Designing an antibody Fv against a helix-turn-helix transcriptional regulator

A surface crowded with charges of both signs poses a difficult chemical problem: a side chain that attracts one residue may repel its neighbor, and every polar group taken out of water needs a new partner. Our target, a helix-turn-helix transcriptional regulator from Lactobacillaceae (possibly just one domain of it), presents such a surface.

Target sequence: MGISEKIKQCRKQKNLTQKDLADELHLSRKTISGWENGRGYPDIKSITQLSDIFGISVDDLLRDDNLLEHYADQDKRSLLANKIAQLHII

Starting Fv: VH: EVHLVESGGGLVQPGRSLRLSCAASGFTLSQYHMHWVRQAPGKGLEWVSDIRIVGGRTGYADSVKGRFTVSRDNAKNSLYLQMNSLRGEDTAIYYCAKRGVSETTDLDGGMDVWGQGTTVTVSS VL: DIQMTQSPILLSASVGDRVTITCRASQSIENDLNWYQQRTNGSPRLLIYAASYLQSGVPSRFSGSGSGTDFTLTINSLQPDDEADYYCQQDFDSDRYTFGAGTRLEIK

In silico complex, binder last:
Amino acid sequence: MGISEKIKQCRKQKNLTQKDLADELHLSRKTISGWENGRGYPDIKSITQLSDIFGISVDDLLRDDNLLEHYADQDKRSLLANKIAQLHII
Amino acid sequence: EVHLVESGGGLVQPGRSLRLSCAASGFTLSQYHMHWVRQAPGKGLEWVSDIRIVGGRTGYADSVKGRFTVSRDNAKNSLYLQMNSLRGEDTAIYYCAKRGVSETTDLDGGMDVWGQGTTVTVSS
Amino acid sequence: DIQMTQSPILLSASVGDRVTITCRASQSIENDLNWYQQRTNGSPRLLIYAASYLQSGVPSRFSGSGSGTDFTLTINSLQPDDEADYYCQQDFDSDRYTFGAGTRLEIK
Repeated sequence: MGISEKIKQCRKQKNLTQKDLADELHLSRKTISGWENGRGYPDIKSITQLSDIFGISVDDLLRDDNLLEHYADQDKRSLLANKIAQLHII
Repeated sequence: EVHLVESGGGLVQPGRSLRLSCAASGFTLSQYHMHWVRQAPGKGLEWVSDIRIVGGRTGYADSVKGRFTVSRDNAKNSLYLQMNSLRGEDTAIYYCAKRGVSETTDLDGGMDVWGQGTTVTVSS
Repeated sequence: DIQMTQSPILLSASVGDRVTITCRASQSIENDLNWYQQRTNGSPRLLIYAASYLQSGVPSRFSGSGSGTDFTLTINSLQPDDEADYYCQQDFDSDRYTFGAGTRLEIK
């Protein structure tokens, strides 16, 4: 399950609207809609906030997604990859 | 069957306090955005306060800010409104309401479940 | 603060009529408008959410339309039980949930 569908599913399970989630993250509803429909990806700050709001690990949120490859393709693997490694529970 | 039942209203003098309760059944109250809405005699609906799902964040109408405090008790599945420094203009029926979430859209539902209300009268 | 202006304040109509109630926001609220019905001595009842979506269990003779600042509640084929007060309410501003002043619908 890709991150777009995970965000939508987890949000619905918590009875949150897109506006509720946007308000908690200090983002626009259009940004949340974009994530849920594959038009954009959450940044690292947003990923950690989503993990806290949904009550799941960053690893579970990112499982089965090409997010790391996406950042690597843009030659931006440095901080995101290090942050993800730091958040992993071994 | 989902229900909301308000209680704790009564006749009080100005400057005094009351605590209203709203007992929920048929759903877990802490999993939903909850509201207090009031209606003065012969008047329209006025939003008073809310408590949100994430972090229990609260909001208040300007007319009650600093005097009213909304809270919930998850063990009792109940919502509360602590009303301090009551004024004549606080005389109203007080409703609690649950915000709905549409299963077919990702948009806010309105307030889809309401209690019967509890009456607060502030009078000398 | 977003002001919600309803009109008319009082509406008198007959069973079978088509009636409209309007609501205007002082600024754009996109589609974030709800409509409620309140019968005498009753609690409010949600009819329409997000401007045009019919709440589950509400008769299809009720409909909502509009976006931005101008919104309409329509009741097709008015029934005796539709005698009530009607309120619009915005939830665009997450820190405020302003209601209109209400429209009283009377059945002749």

All structures and binding changes here come from computation, not experiment. Numbering is sequential along each chain. Binder residues are marked VH or VL, and unmarked residues belong to the target. Each variant is compared with the parent, the best design up to that point.

The site centers on the target's Asn15–Leu16–Thr17 loop. Helices on either side contribute basic Lys8, Arg11, Lys12 and Lys19 and acidic Asp20, Asp23 and Glu24.

(1) VH Gln31His, His33Asn, Val54Phe and Arg99Lys together are predicted to diminish binding. The variant has no reliable bound structure. In the parent, VH Val54 rests against Leu16, Glu24 and Ile53, and VH Arg99 forms a salt bridge with Asp20. A phenyl ring may be too large for the first site, or lysine a poor substitute at the second, but the replacements cannot be judged separately.

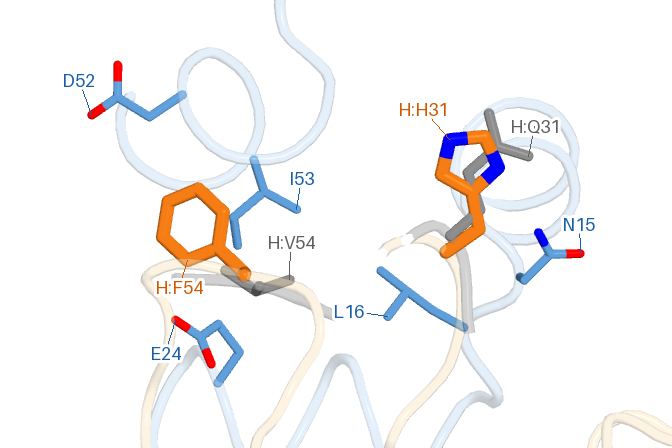
VH Val54Phe and Gln31His near Asn15, Leu16, Glu24 and Ile53, with old side chains gray, new ones orange and target residues blue. Each close-up shows one of several predicted models, with close polar atoms joined by dashes; some don't hold up in repeat predictions, and the text doesn't count them.

(2) VH Glu103Asn with Asp106Leu is computed to be strongly unfavorable. The parent's VH Glu103 only grazes Lys12, whereas VH Asp106 pairs with Lys8, Arg11 and Lys12. Leucine cannot make these salt bridges, which plausibly explains why no convincing complex forms.

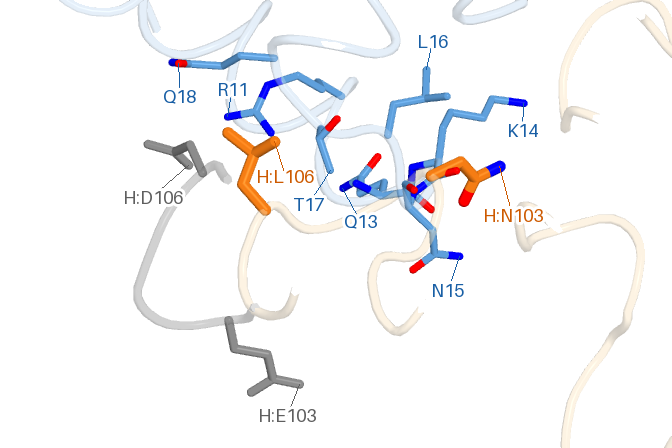
VH Asp106Leu and Glu103Asn, superposed on the parent's pose, near Arg11, Asn15 and Gln18.

(3) VH Gln31Arg with Val54Ile is expected to help. VH Arg31 retains the main-chain hydrogen bond to Asn15 and adds a side-chain bond to the backbone of Gln13. VH Ile54 meets the same Leu16, Glu24 and Ile53 as valine did, with an extra methylene that may fill the space better. Either could be responsible, and both pass into the new parent.

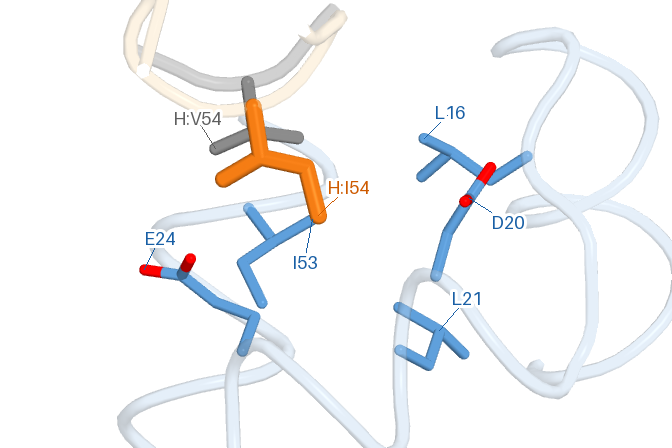
VH Val54Ile beside Leu16, Glu24 and Ile53.

(4) VH Arg99Gly with VL Ser94Gly is predicted to be highly deleterious. Glycine removes the side chains that bridge to Asp20 and hydrogen-bond to Asp23, and it may also loosen both loops. The Fv can no longer be placed reliably.

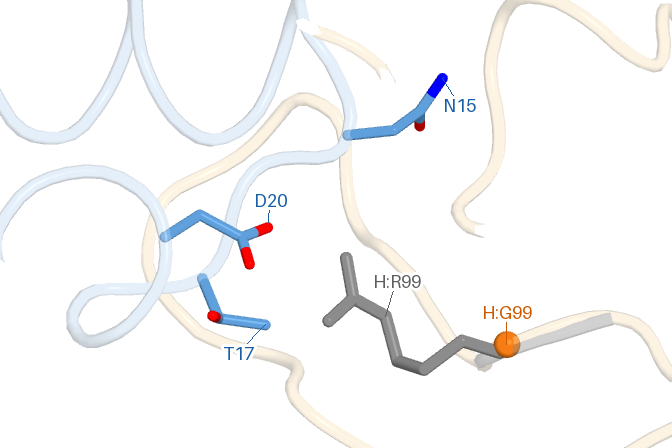
VH Arg99Gly, superposed on the parent's pose, near Asn15, Thr17 and Asp20.

(5) VH Arg57Asn with Val101Tyr is expected to hurt badly. Asparagine gives up the salt bridge from VH Arg57 to Glu24, while tyrosine puts a large ring where VH Val101 just brushes Asn15 and Leu16. The bound arrangement is uncertain, so lost attraction and crowding both remain possible causes.

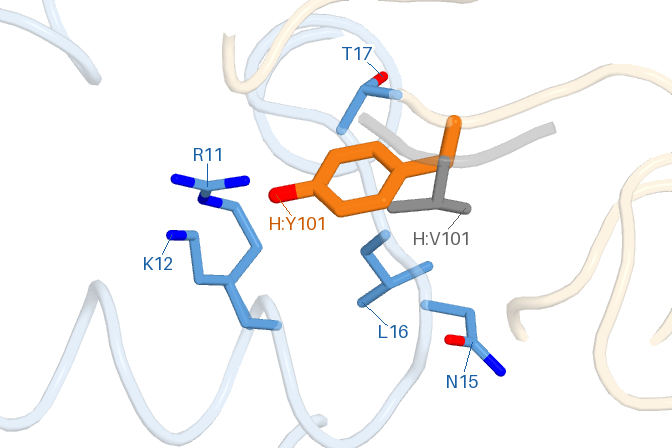
VH Val101Tyr near Arg11, Asn15, Leu16 and Thr17.

(6) VH Tyr32Arg, Glu103Arg and Asp106Tyr, with VL Asp91Arg, are predicted to diminish binding sharply. No dependable complex emerges. The parent's VH Asp106 salt bridges become impossible, and arginines replace acids lying near Lys12 and Lys19. Such a swing toward positive charge probably suits this basic stretch poorly.

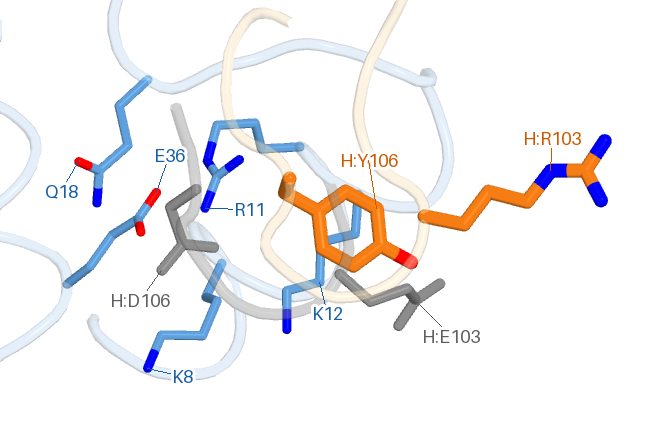
VH Asp106Tyr and Glu103Arg near Lys8, Arg11, Lys12, Gln18 and Glu36.

(7) VH Tyr32Arg, Arg99Leu and Val101Thr, with VL Phe92Leu, are computed to be very unfavorable. Again the binding geometry is unresolved. Leucine at VH 99 cannot pair with Asp20, a likely contributor, although the parent's contacts from VH Tyr32 to Asn15 and from the VL Phe92 backbone to Lys19 may also suffer.

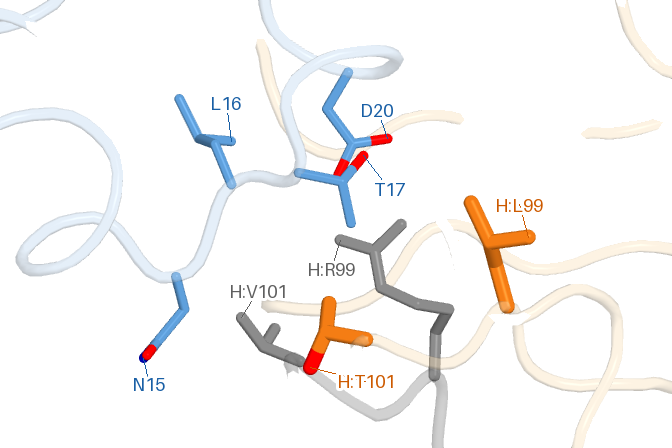
VH Arg99Leu and Val101Thr near Asn15, Leu16, Thr17 and Asp20.

(8) VH Asp108Gln alone is predicted to boost binding greatly. The aspartate hydrogen-bonds to Thr17 but sits close to the like charge of Asp20. Glutamine keeps the hydrogen bond, carries no charge and lies against Lys19, while VH Arg99 gains a bond to the Asn15 backbone. The likely lesson is that a neutral amide can preserve a polar contact while relieving repulsion. This variant becomes the parent.

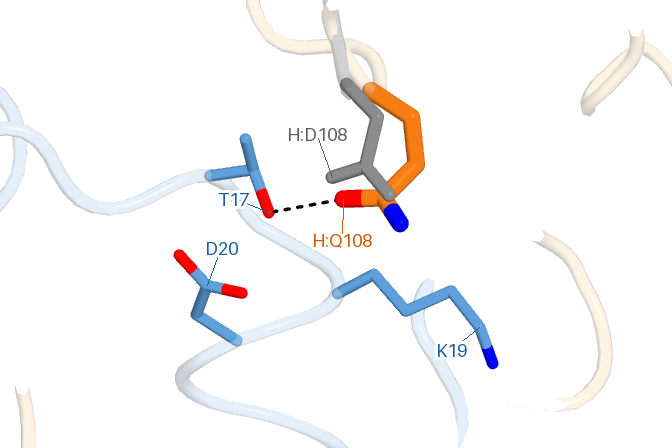
VH Asp108Gln beside Thr17, Lys19 and Asp20.

(9) VH Tyr32Leu with Gln108Arg is predicted to be very harmful. VH Arg108 does form salt bridges with Asp20 and Asp23, but the hydrogen bond to Thr17 disappears and VH Leu32 scarcely reaches Asn15. Also lost are the bonds from VH Arg31 and Arg99 to the target backbone and the bridge from VH Asp106 to Lys8. The new ion pairs apparently fail to repay this wider disruption.

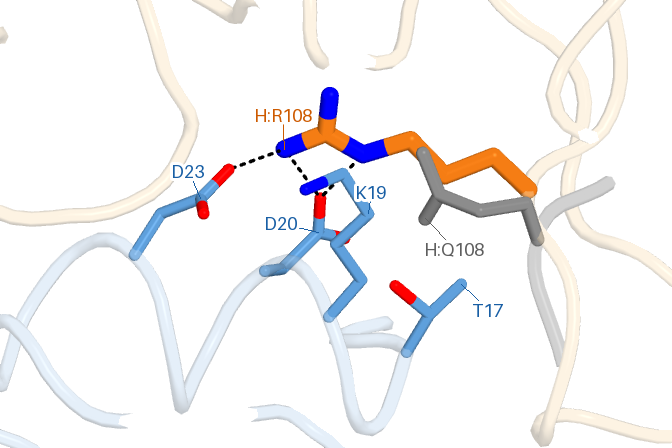
VH Gln108Arg beside Thr17, Lys19, Asp20 and Asp23.

(10) VH Tyr32Asn with Thr105Asp is predicted to be neutral. VH Asn32 exchanges the ring's contact with Asn15 for a hydrogen bond, and VH 105 has no persistent partner before or after. VH Arg57 settles against Glu24, but backbone bonds to Asn15 and Gln18 are lost, as is the contact of VH Leu107 with Arg29. Gains and losses may cancel, and the parent is retained.

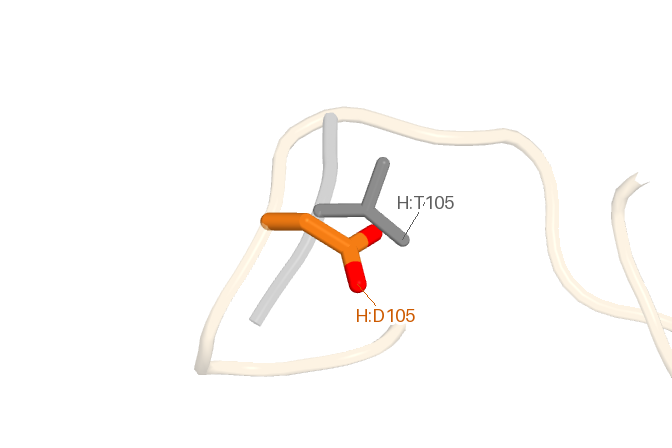
VH Thr105Asp, with no target residue near enough to draw.

(11) VH Tyr32Asn and Ile53Val, with VL Asn31Tyr and Tyr53Arg, are predicted to be beneficial. VL Tyr31 now lies against Arg29 and hydrogen-bonds to it, where asparagine had no steady partner; tyrosine offers arginine both a flat ring and a hydroxyl. VH Asn32 bonds to Asn15, VH Val53 keeps Leu16 but releases Asn15, and VL Arg53 makes no lasting contact. Elsewhere, the VH Thr105 backbone gains a bond to Arg11 while VH Asp106 loses Lys8. The Arg29 contact is an attractive explanation, though it is not isolated. All four replacements are carried forward.

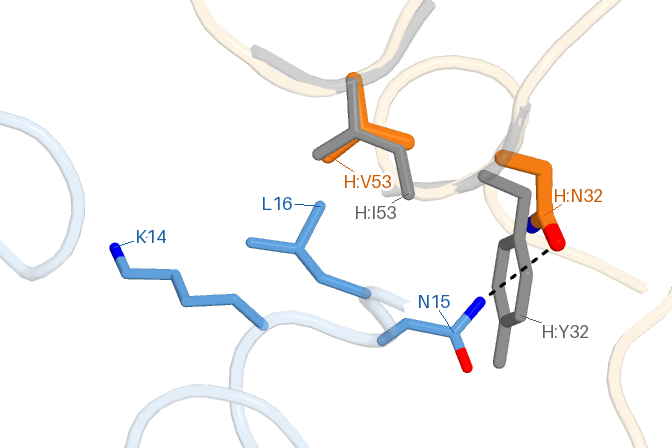
VH Ile53Val and Tyr32Asn near Lys14, Asn15 and Leu16.

(12) VH Thr104Ser is expected to hurt. Threonine touches Lys12 only lightly, and serine loses that touch, but neighboring VH Thr105 also comes away from Lys12 and Asn15. The branched side chain may help hold CDR-H3 in shape, so that removing one methyl group affects the next residue too.

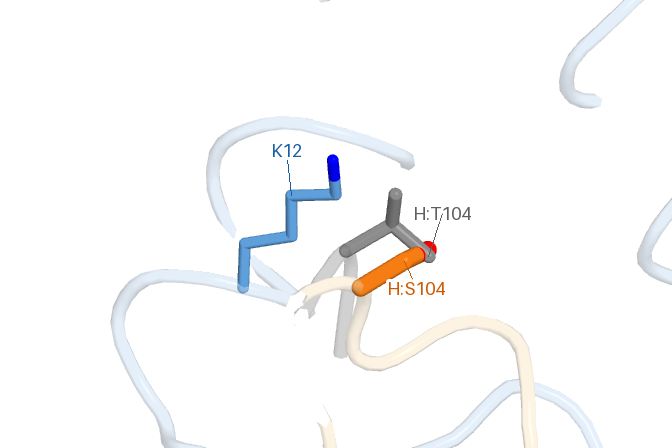
VH Thr104Ser near Lys12.

(13) VH Arg31Ser, Arg99Tyr and Thr104Asn, with VL Tyr31Val, are predicted to be severely deleterious. They remove the side chains that engage the Gln13 backbone, Asp20 and Arg29 in the parent. No trustworthy complex remains from which to apportion the loss.

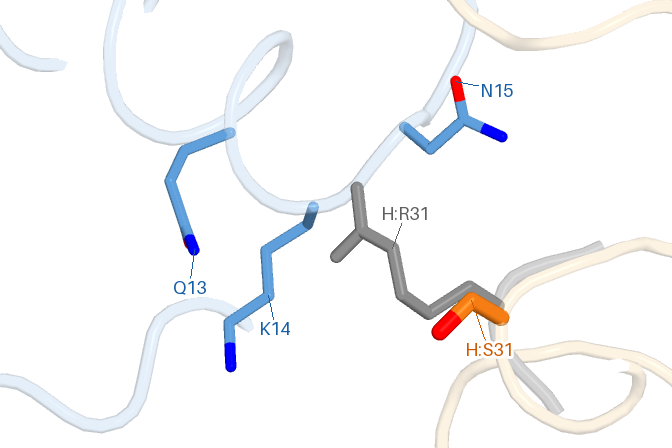
VH Arg31Ser, superposed on the parent's pose, near Gln13, Lys14 and Asn15.

(14) VH Val53Tyr with VL Tyr31Gly is computed to be unfavorable. VH Tyr53 keeps the Leu16 contact and adds hydrogen bonds to Asp20 and the Asn15 backbone, and VH Arg52 gains a bridge to Asp23. However, VL Gly31 lets go of Arg29, and the salt bridges from VL Glu30 and Asp32 to that arginine vanish too. Losing this cluster seems to outweigh the gains.

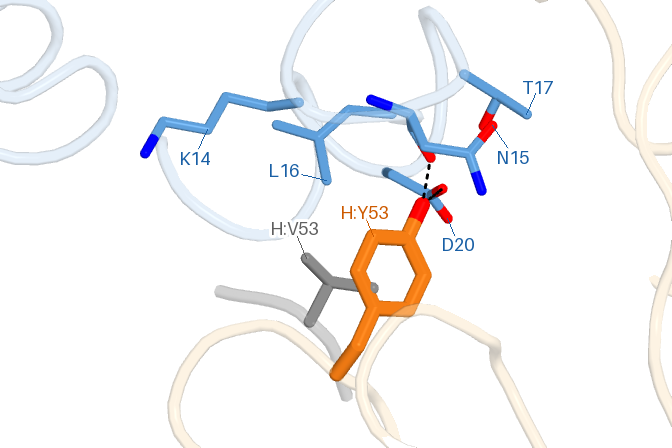
VH Val53Tyr near Asn15, Leu16, Thr17 and Asp20.

(15) VH Thr105Asp with Gly109Thr is predicted to be harmless, though no improvement. VH Asp105 gives up threonine's contacts with Arg11, Lys12 and Asn15, and VH Asp106 parts from Gln18 but also moves away from the like-charged Glu36. VH 109 makes no steady contact in either form. Relief of repulsion might offset the losses, but the contacts do not settle this. The parent stays.

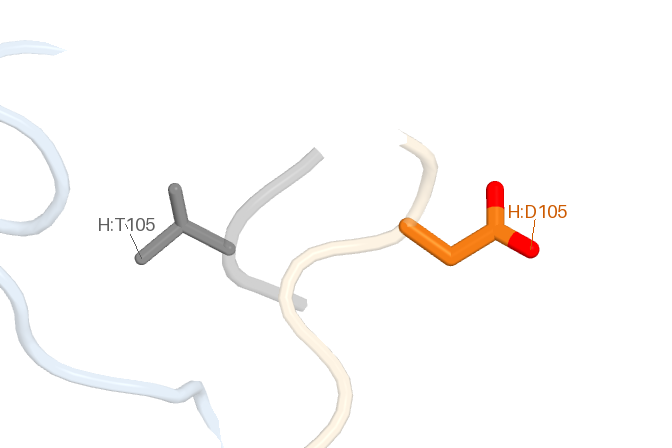
VH Thr105Asp, shown without target residues because none lies close enough.

(16) VH Asn32Asp, Arg57Gly and Leu107Met, with VL Asp32Asn, are expected to hurt substantially. VH Asp32 still bonds to Asn15, and VH Met107 skims Thr17 as leucine did. But VH Gly57 abandons Glu24, and VL Asn32, though still against Lys19, cannot form a salt bridge with Arg29, which VL Glu30 also releases. These lost ion pairs are the likeliest cause.

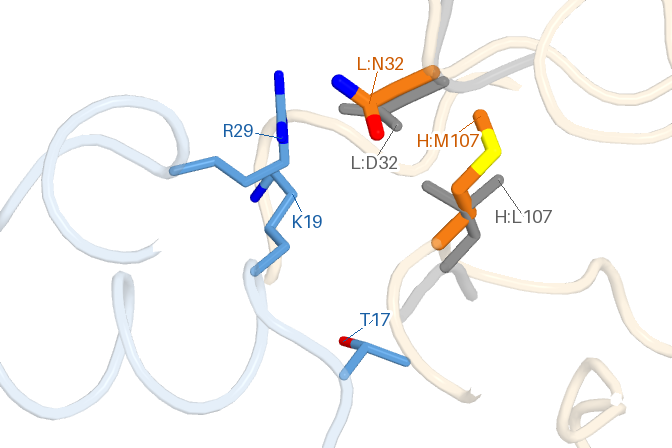
VL Asp32Asn and VH Leu107Met near Thr17, Lys19 and Arg29.

(17) VL Gln55His is predicted to be neutral. Neither side chain makes a sustained contact with the target, which fits the lack of effect, and the replacement is not kept.

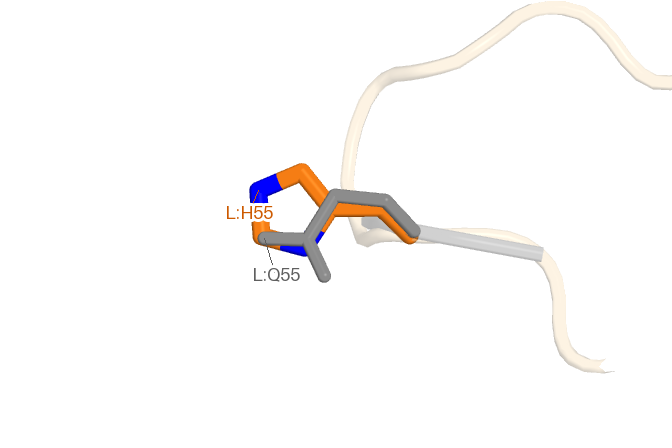
VL Gln55His, with no target residue within drawing range.

(18) VH Thr105Asp with VL Asp91Tyr is predicted to diminish binding. VL Tyr91 leans against Lys19, which aspartate only grazed, while VH Gln108 loses that lysine. VH Asp105 again sheds threonine's contacts, and the VH Asp106 backbone bond to Gln18 breaks. Since VH Thr105Asp is tolerated in variants 10 and 15, suspicion falls on the tyrosine, which may displace VH Gln108 and removes a negative charge near Lys19.

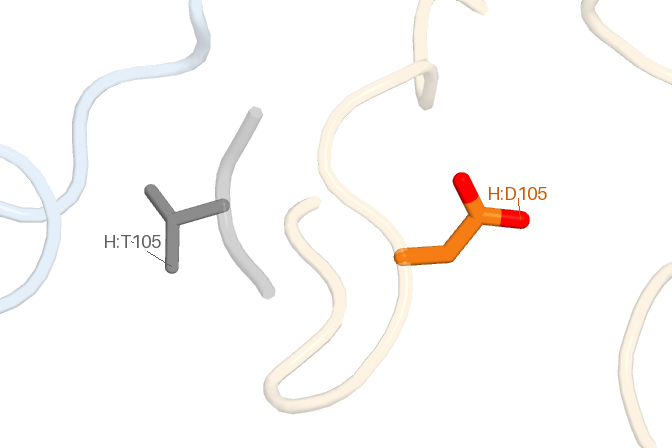
VH Thr105Asp, with no target residue close enough to appear.

The best design overall is variant 11, predicted to bind far better than the starting Fv and with a confidently modelled interface. It carries VH Gln31Arg, Tyr32Asn, Ile53Val, Val54Ile and Asp108Gln, with VL Asn31Tyr and Tyr53Arg.

Final Fv: VH: EVHLVESGGGLVQPGRSLRLSCAASGFTLSRNHMHWVRQAPGKGLEWVSDIRVIGGRTGYADSVKGRFTVSRDNAKNSLYLQMNSLRGEDTAIYYCAKRGVSETTDLQGGMDVWGQGTTVTVSS VL: DIQMTQSPILLSASVGDRVTITCRASQSIEYDLNWYQQRTNGSPRLLIYAASRLQSGVPSRFSGSGSGTDFTLTINSLQPDDEADYYCQQDFDSDRYTFGAGTRLEIK

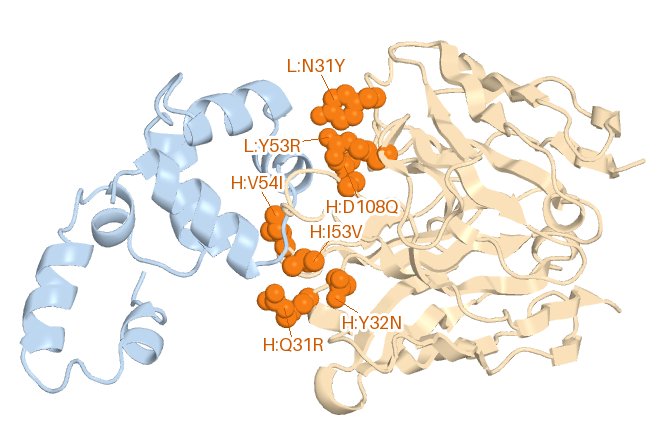
The final complex, with the target pale blue, the binder pale orange and side chains that differ from the start as orange spheres.

What does this target want? The predictions favor charges matched locally: VH Asp106 against Arg11, VH Arg99 against Asp20, VH Arg57 against Glu24, and VL Glu30 and Asp32 around Arg29, joined there by the ring of VL Tyr31. They favor hydrogen-bonding side chains at VH 31 and 32 for the Gln13 backbone and Asn15, branched aliphatic residues at VH 53 and 54 over Leu16, and VL Ser94 opposite Asp23. Most of these preferences rest on combined replacements. The firmest evidence, from single replacements, supports neutral glutamine over aspartate at VH 108, beside Lys19 and Asp20, and threonine over serine at VH 104.

The predictions argue against placing an acid next to Asp20, stripping established salt bridges, or shifting toward positive charge opposite the basic residues. They also caution against large side chains that gain contacts of their own while the surrounding network comes apart.